The target was a bacterial DUF5655 domain-containing protein, possibly one domain of a longer chain. Its site was a largely helical surface mixing acidic and hydrophobic side chains, and the binder was a nanobody.

Target sequence: MSNEDVVDELYSGPKADLRPIHDRVMEMVEVLGEFEIAPKKTYLSLRRKRQFAMVGPATKTRVEVGLNMKGIEPTERLILLPPGGMCNYKVNLTDPEQVDAELIAWMRTAYDSAG

Starting nanobody: EVQLLESGGGLVQAGDSLRLSCAASGRTSSTATTGWFRQAPGKEREFVAAIIWSLGLGYYADSVKGRFTISRDNAKNTVYLQMNSLKPEDTAIYYCAAKRRGDYGLRRSVEYVSYWGQGTQVTVSS

This is the structural model for those sequences.
């Protein structure tokens, strides 16, 4: 089963309208460098030596980008998560235009820390 | 379908510059990334540079960073590769390559290229 098949299933039915947001995130991460994609049941895991991000349809109305990075001040947009989960920060996306320079800067920080 | 047509190749001397163009036609809105691979005689096709259409951001193989610049013209559906300070090692057939929106694999690998051009020869003499 290819990564494309997994993503097609993740963004099927009521979540299909979220696909453009997911696609924009995945286009953006191409500039970061090499990494692996590990498909999961409800999201894609983006990995180097360890997971630096996750991307998936969290609800019918938003895509969630989880990030693993240290020492970044939370904002209204960059939400610090409780310890023990798969990521320690998250960003919620409801519109492709929210995939922007601020998000790529956070994803680059996470990417650099995972190598 | 997307068709890619390269131009701008030729014979130059080491240290010279060339600009390659890749004009895209067909269903170009389905393309997320356009860029260049190259293949020297007896070698495998390798990544050179690419640009993300939506963001205008380019990225490069280490061997060409600082010498090559990728850019785009949205109105013409055209991607350019400015190649400066050319070396004999840059001699190759240069292929325009495009990745369909939604294809998520190893992003710099030939395996995940959706559309190829026919190639343009660049020869750099010493």
């Amino acid at each position: 089963m290819s990564n494309e098949d997994v993503v097609d299933e993740l963004y099927s039915g009521p979540k299909a309208d979220l696909r453009p947001i997911h696609d924009r995130v995945m286009e953006m991460v191409e500039v970061l460098g090499e990494f692996e994609i590990a498909p999961k049941k409800t999201y894609l895991s983006l990995r180097r030596k360890r997971q630096f991000a996750m991307v998936g349809p969290a609800t019918k109305t938003r895509v969630e980008v989880g990030l693993n990075m240290k020492g970044i001040e939370p904002t209204e947009r960059l939400i610090l998560l409780p310890p023990g989960g798969m990521c320690n920060y998250k960003v919620n996306l409801t519109d492709p235009e929210q995939v922007d320079a601020e998000l790529i800067a956070w994803m680059r920080t996470a990417y650099d820390s995972a190598g | 379908e997307v068709q890619l047509l390269e131009s701008g190749g030729g014979l130059v001397q080491a240290g010279d510059s060339l600009r390659l163009s890749c004009a895209a036609s067909g269903r170009t809105s389905s393309t997320a990334t356009t860029g260049w691979f190259r293949q020297a005689p007896g070698k495998e096709r390798e990544f050179v540079a690419a640009i993300i259409w939506s963001l205008g951001l380019g990225y490069y193989a280490d061997s060409v960073k600082g010498r090559f610049t990728i850019s785009r013209d949205n109105a013409k559906n055209t991607v350019y590769l400015q190649m400066n300070s050319l070396k004999p090692e840059d001699t190759a057939i240069y292929y325009c390559a495009a990745k369909r929106r939604g294809d998520y694999g190893l992003r710099r690998s030939v395996e995940y290229v959706s559309y190829w051009g026919q190639g343009t020869q660049v020869t750099v003499s010493s």

Numbering runs sequentially along each chain, not by an antibody scheme. All structures and outcomes here were computed, and none was tested experimentally.

At the start, the binder's CDR2 covered target Met28 and Val31, while CDR3 paired basic side chains with target Glu27 and Glu30. Each step was compared with the baseline, the best design up to that point.

## Step 1: T33N and K99R

The T33N/K99R variant looked like a worse binder than the baseline in the prediction. Binder Thr33 in CDR1 had hydrogen-bonded to target Glu30, and Lys99 in CDR3 had formed a salt bridge with it. Both replacements could in principle do the same, but no reliable pose emerged to show what had changed. Neither was kept.

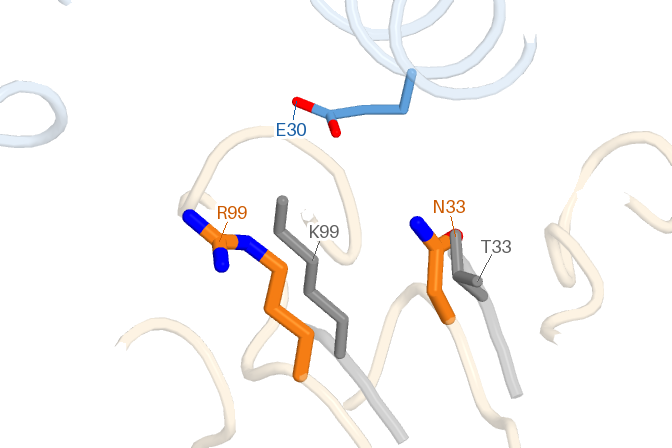
K99R and T33N near target Glu30, with old side chains in gray, new ones in orange and target residues in blue. The close-ups each come from a single predicted structure, whose polar contacts are dashed; the text counts only contacts that most of the models share.

## Step 2: R101D and Y104F

With R101D and Y104F in CDR3, the binder's hold was predicted to loosen. Binder Arg101 had formed a salt bridge with target Glu27, which aspartate would probably repel. Binder Tyr104 had rested against target Val7, His22, Asp23 and Met26 and hydrogen-bonded to Asp23, and phenylalanine lacks its hydroxyl. The variant could not be placed confidently, and either loss could have contributed.

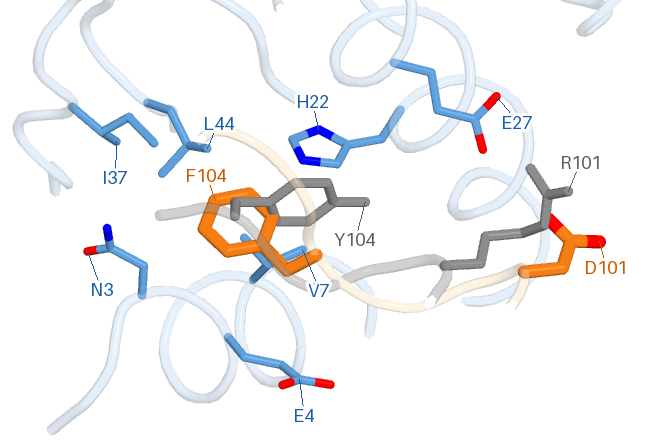
Y104F and R101D with target Glu4, Val7, His22, Glu27 and Ile37.

## Step 3: D103G

The D103G variant was a keeper, predicted to bind better, and became the baseline. Binder Asp103 in CDR3 had sat close to target Glu4, like charge against like. Glycine only grazed target Glu4, Asp23 and Met26, so relief of repulsion was a plausible explanation. The pose also shifted: binder Lys99 switched its salt bridge from target Glu30 to Glu27, and binder Tyr59 lost its hydrogen bond to Glu30.

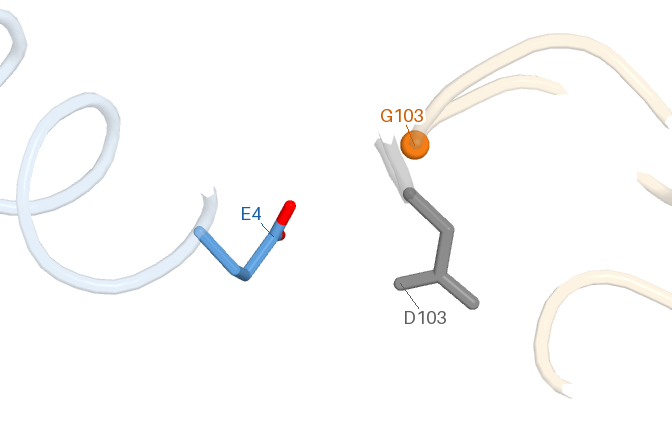
D103G beside target Glu4.

## Step 4: G102R and G105H

Bearing G102R and G105H, the binder was predicted to bind far less strongly. These CDR3 glycines had lightly touched target Asp23 and Glu30, respectively. Arginine might seem suited to an acidic neighbor, but the variant had no dependable pose. Large side chains may have crowded the loop or restricted its backbone, and both glycines stayed.

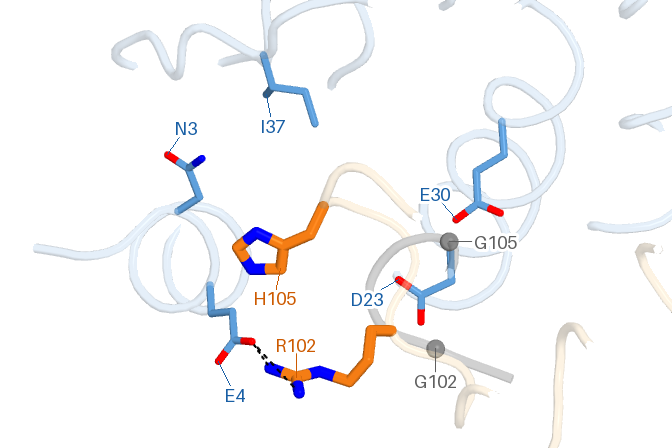
G102R and G105H with target Asn3, Glu4, Asp23, Glu30 and Ile37.

## Step 5: L106N

The L106N variant looked like a worse binder in the prediction and was set aside. Neither leucine nor asparagine at this CDR3 position touched the target consistently. The pose moved, however, and binder Thr33 and Lys99 lost their bonds to target Glu27. Leucine may have supported the loop's shape in a way that the smaller, polar asparagine could not.

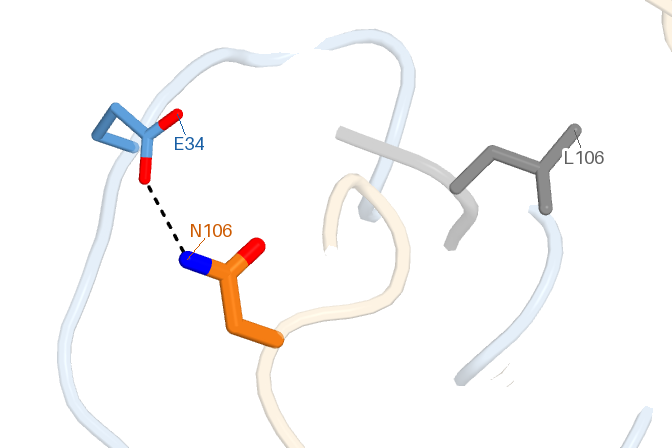
L106N near target Glu34, with the old binder laid onto the new pose.

## Step 6: S54Q and R108W

With S54Q and R108W, the predicted hold loosened sharply, and no reliable pose remained. Binder Ser54 in CDR2 had made no lasting contact in this baseline. Binder Arg108 in CDR3 had lain against target Glu30, Phe35 and Ile37, forming a salt bridge with Glu30 and a hydrogen bond to the Phe35 backbone. Tryptophan could not supply that charge, making it the likelier cause, though the substitutions were not separated.

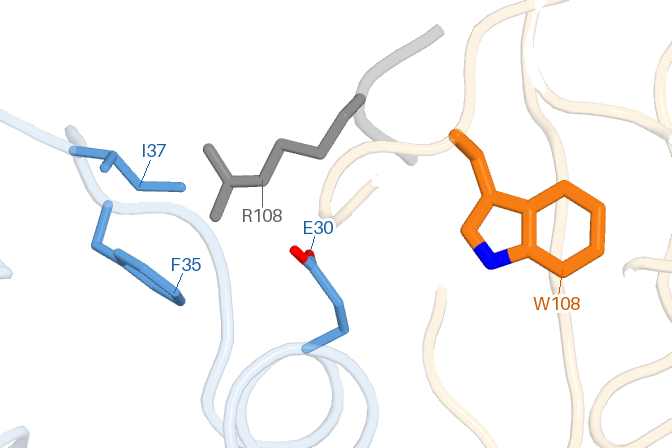
R108W with target Glu30, Phe35 and Ile37, the variant laid onto the earlier design's pose.

## Step 7: T31V and I52V

The T31V/I52V variant was predicted to bind better and became the baseline. Binder position 31 in CDR1 made no regular contact as either residue. In CDR2, Ile52 had packed against target Met28 and Val31, whereas the shorter valine only brushed Glu27 and Val31. Nearby, binder Ser54 and Leu57 gained packing on target Arg24 and Val31, respectively, so the loop may have settled more comfortably. Binder Thr33 and Lys99 gave up their bonds to target Glu27.

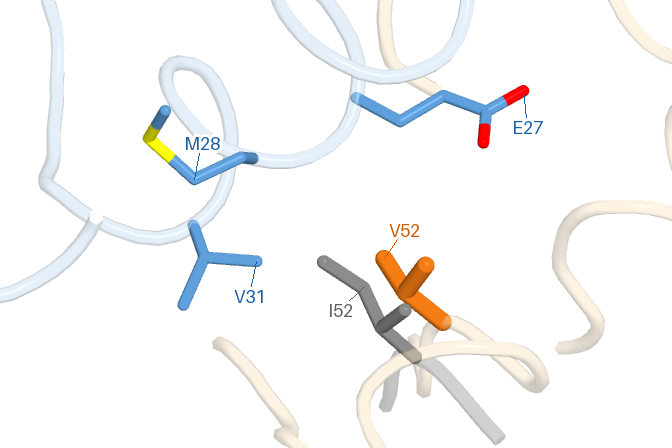
I52V with target Glu27, Met28 and Val31.

## Step 8: Y59F and R107K

Bearing Y59F and R107K, the binder was expected to bind less strongly, so both were discarded. In CDR2, Phe59 kept the tyrosine's packing on target Val31 and added Glu30. In CDR3, Arg107 had hydrogen-bonded to the backbone of target Glu30 and lain along Gly33 and Glu34, while lysine merely leaned on Glu30. Binder Arg108 also lost its salt bridge and backbone hydrogen bond. These polar losses may have outweighed the added packing.

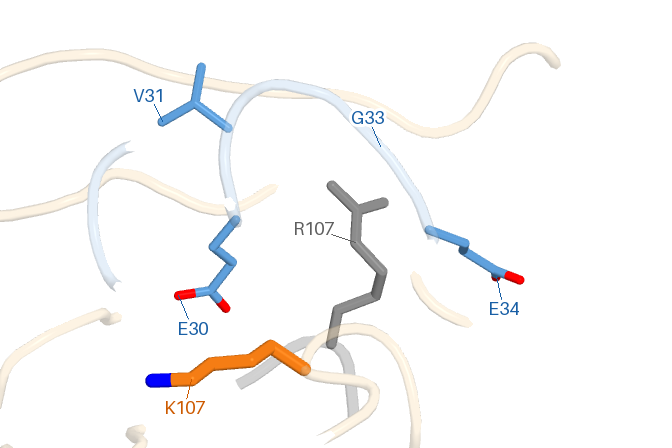
R107K with target Glu30, Val31, Gly33 and Glu34.

## Step 9: K99R and G105R

The K99R/G105R variant looked like a worse binder in the prediction. Binder Arg99 gained a salt bridge to target Glu30 where lysine had made no stable contact, but Arg105, like the glycine, only skimmed Glu30. The pose shifted, and binder Arg107 lost its contacts with target Glu30, Gly33 and Glu34. The new salt bridge apparently did not compensate, and the baseline stood.

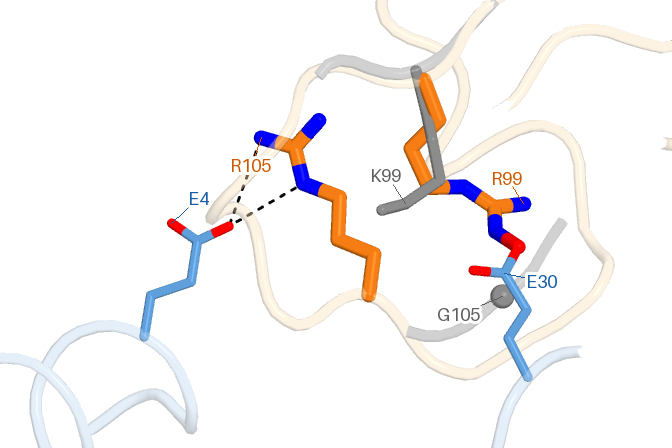
G105R and K99R with target Glu4 and Glu30, the old binder laid onto the new pose.

## Step 10: G58I and Y104I

With G58I and Y104I, the hold was predicted to loosen greatly. Binder Gly58 in CDR2 had just reached target Val31, and binder Tyr104 had packed against target Asn3, Met26 and Ile37. The variant could not be positioned reliably. Like the phenylalanine of step 2, isoleucine lacked the tyrosine's reach and hydroxyl, although added bulk at position 58 could also have been responsible.

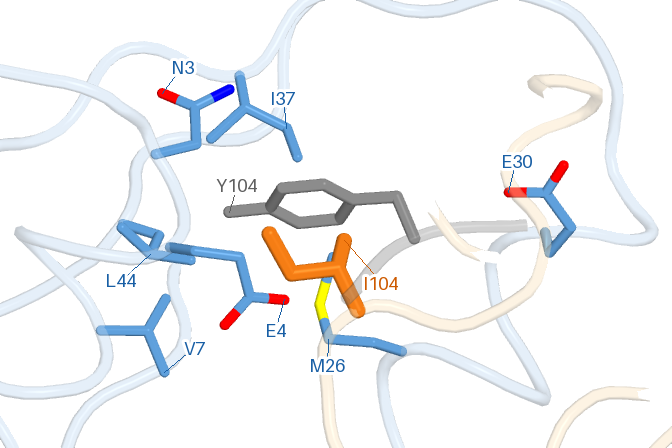
Y104I among target Asn3, Val7, Met26, Glu30 and Ile37.

## Step 11: R108L

The R108L variant was dropped, predicted to bind far worse. Binder Arg108 had held target Glu30 by packing and a salt bridge, and had hydrogen-bonded to the Phe35 backbone. Leucine could offer neither polar interaction, and no convincing pose was found. This lone substitution suggested that arginine's charged, hydrogen-bonding tip mattered, in keeping with step 6.

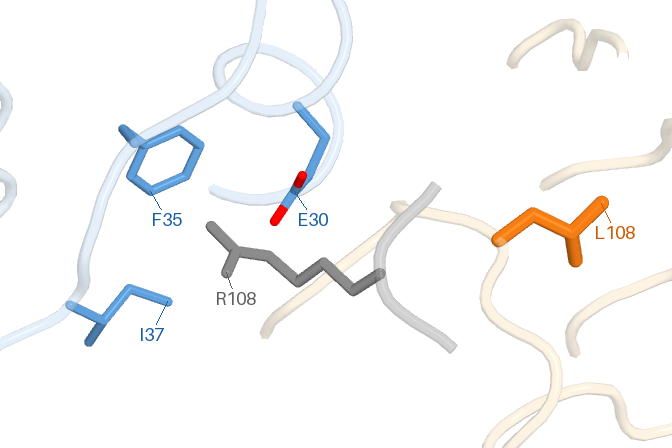
R108L with target Glu30, Phe35 and Ile37, the variant laid onto the earlier design's pose.

## Step 12: V52I

Bearing V52I, the binder was predicted to bind less strongly, so valine stayed. The restored isoleucine brushed target Met28 as well as Glu27 and Val31, and binder Arg107 gained a salt bridge to target Glu30. The contacts therefore did not explain the decline. The reversal did isolate position 52, supporting valine as a contributor to the gain in step 7.

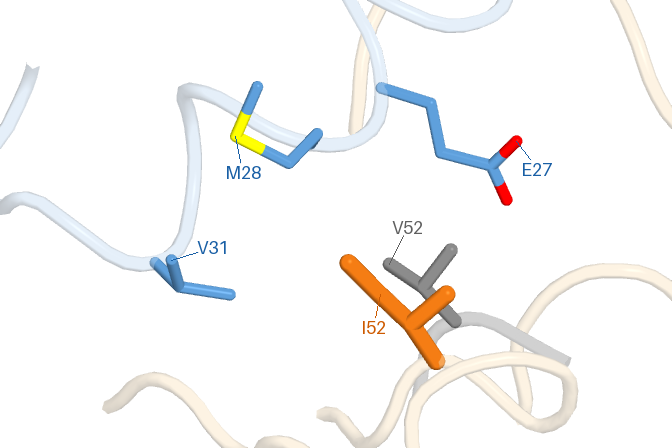
V52I with target Glu27, Met28 and Val31.

## Step 13: Y59R and R101Y

The Y59R/R101Y variant looked like a far worse binder in the prediction and had no trustworthy pose. Binder Tyr59 had covered target Val31, a hydrophobic contact probably less suited to arginine. Binder Arg101 had formed a salt bridge with target Glu27, despite lying near the like-charged Arg24. Tyrosine removed that bridge, as aspartate had in step 2, but again a second substitution prevented clear attribution.

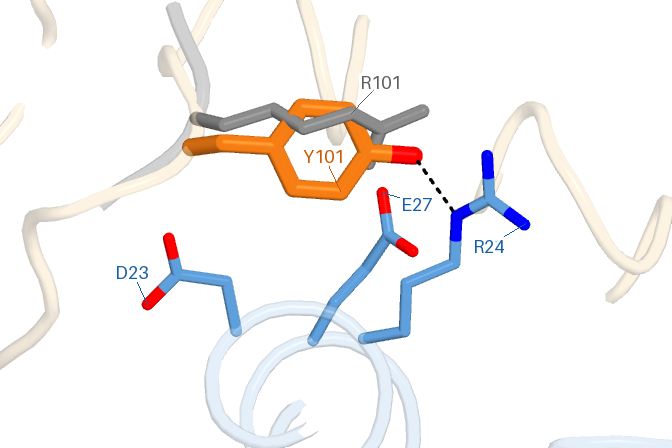
R101Y with target Asp23, Arg24 and Glu27.

## Step 14: V110E and E111D

With V110E and E111D, the hold was predicted to tighten, and the pair entered the baseline. Neither CDR3 position was in steady contact with the target before or after. Binder Arg107 gained a hydrogen bond to the backbone of target Gly33 and stopped packing on Glu34. An indirect effect on loop shape was possible, but the contacts offered little explanation.

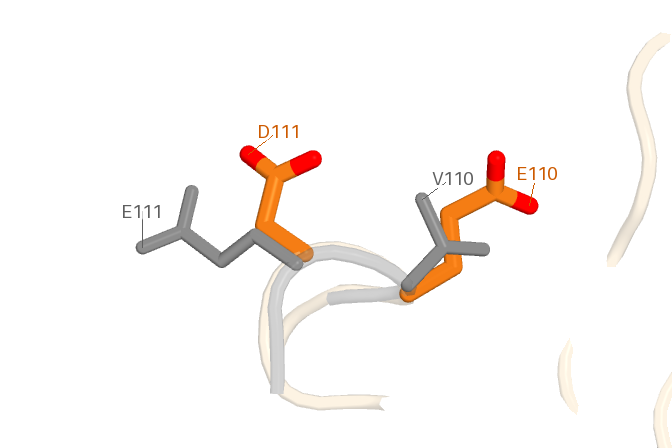
V110E and E111D, with no target residue close enough to be drawn.

## Step 15: R108L

R108L, tried on the updated baseline, was predicted to bind far worse and was dropped again. Binder Arg108 had packed on target Glu30, Phe35 and Ile37, with the same salt bridge and backbone hydrogen bond as before. Leucine again left no reliable pose, suggesting that hydrophobic packing alone could not replace arginine.

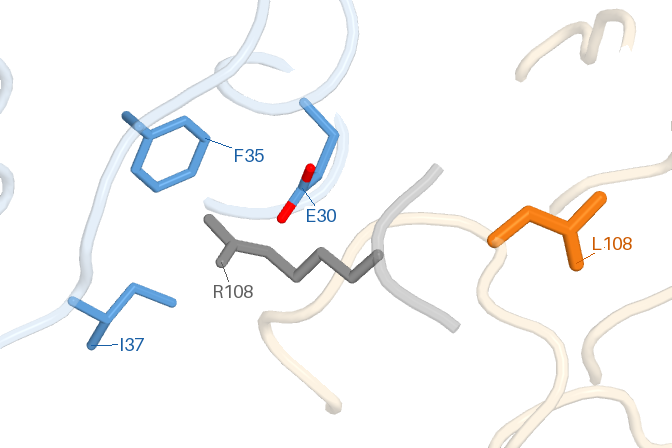
R108L beside target Glu30, Phe35 and Ile37, the variant laid onto the earlier design's pose.

## Step 16: R107T

Bearing R107T, the binder was predicted to bind more strongly, and the substitution was kept. Binder Arg107 had hydrogen-bonded to the backbones of target Glu30 and Gly33. Threonine instead engaged Glu30 through both its own backbone and its side chain. Binder Tyr59 regained its hydrogen bond to Glu30 and Val52 packed there, while Gly105 lost its backbone bond to that residue. Given the lysine result in step 8, a compact hydrogen-bonding group seemed more useful here than positive charge.

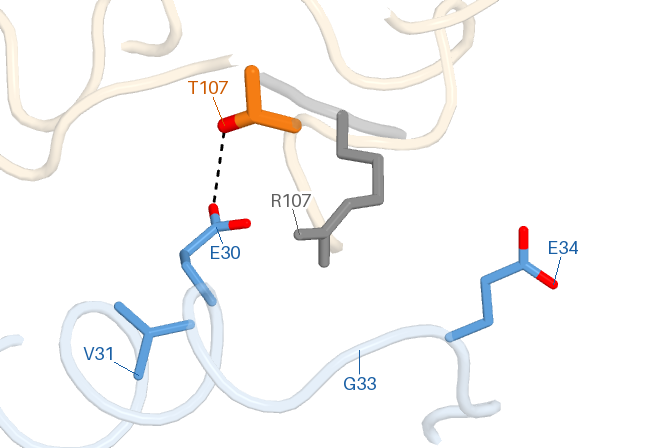
R107T with target Glu30, Val31, Gly33 and Glu34.

## What the predictions favored

The best design came from step 16 and carried T31V, I52V, D103G, R107T, V110E and E111D. It was predicted to bind far better than the starting nanobody, with a confidently modelled interface.

Final nanobody: EVQLLESGGGLVQAGDSLRLSCAASGRTSSVATTGWFRQAPGKEREFVAAIVWSLGLGYYADSVKGRFTISRDNAKNTVYLQMNSLKPEDTAIYYCAAKRRGGYGLTRSEDYVSYWGQGTQVTVSS

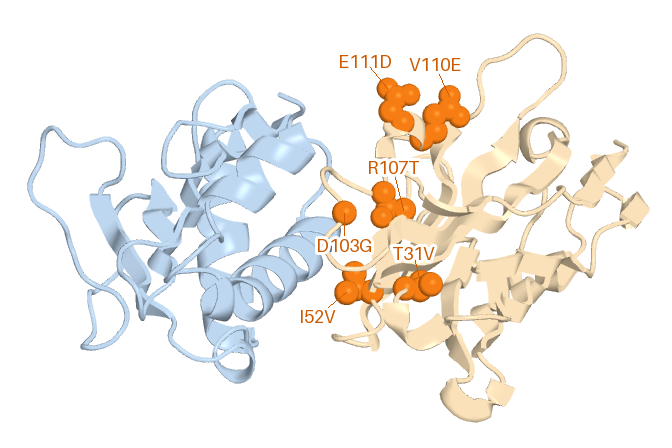
The final complex, with the target in pale blue, the binder in pale orange and side chains that differ from the start as orange spheres.

The predictions favored an interface centered on target Glu27 and Glu30. Glu27 took a salt bridge from binder Arg101 and a hydrogen bond from Ser54, while Glu30 took hydrogen bonds from the neutral Tyr59 and Thr107. Binder Arg100 paired with target Glu4. Arginine was strongly favored at binder position 108, although in the final model it had moved to target Gly33 and Glu34, hydrogen-bonding to the Gly33 backbone.

Hydrophobic side chains flanked these bonds. Binder Leu55 covered target Met28 and Ile104, and Leu106 lay against target Phe35 and Ile37. Binder Tyr104 packed on target Val7 and Ile37 and hydrogen-bonded to the Ile37 backbone. At binder position 52, valine was preferred to isoleucine.

The clearest things to avoid were an acid at binder position 103, near target Glu4, a hydrophobic replacement for Arg108, and asparagine in place of Leu106. Paired substitutions gave weaker grounds for keeping binder Lys99, Arg101, Tyr104 and Tyr59, and for avoiding bulk at Gly58, Gly102 and Gly105. Despite the site's acidity, the predictions favored well-placed hydrogen bonds and a few specific arginines over simply adding positive charge.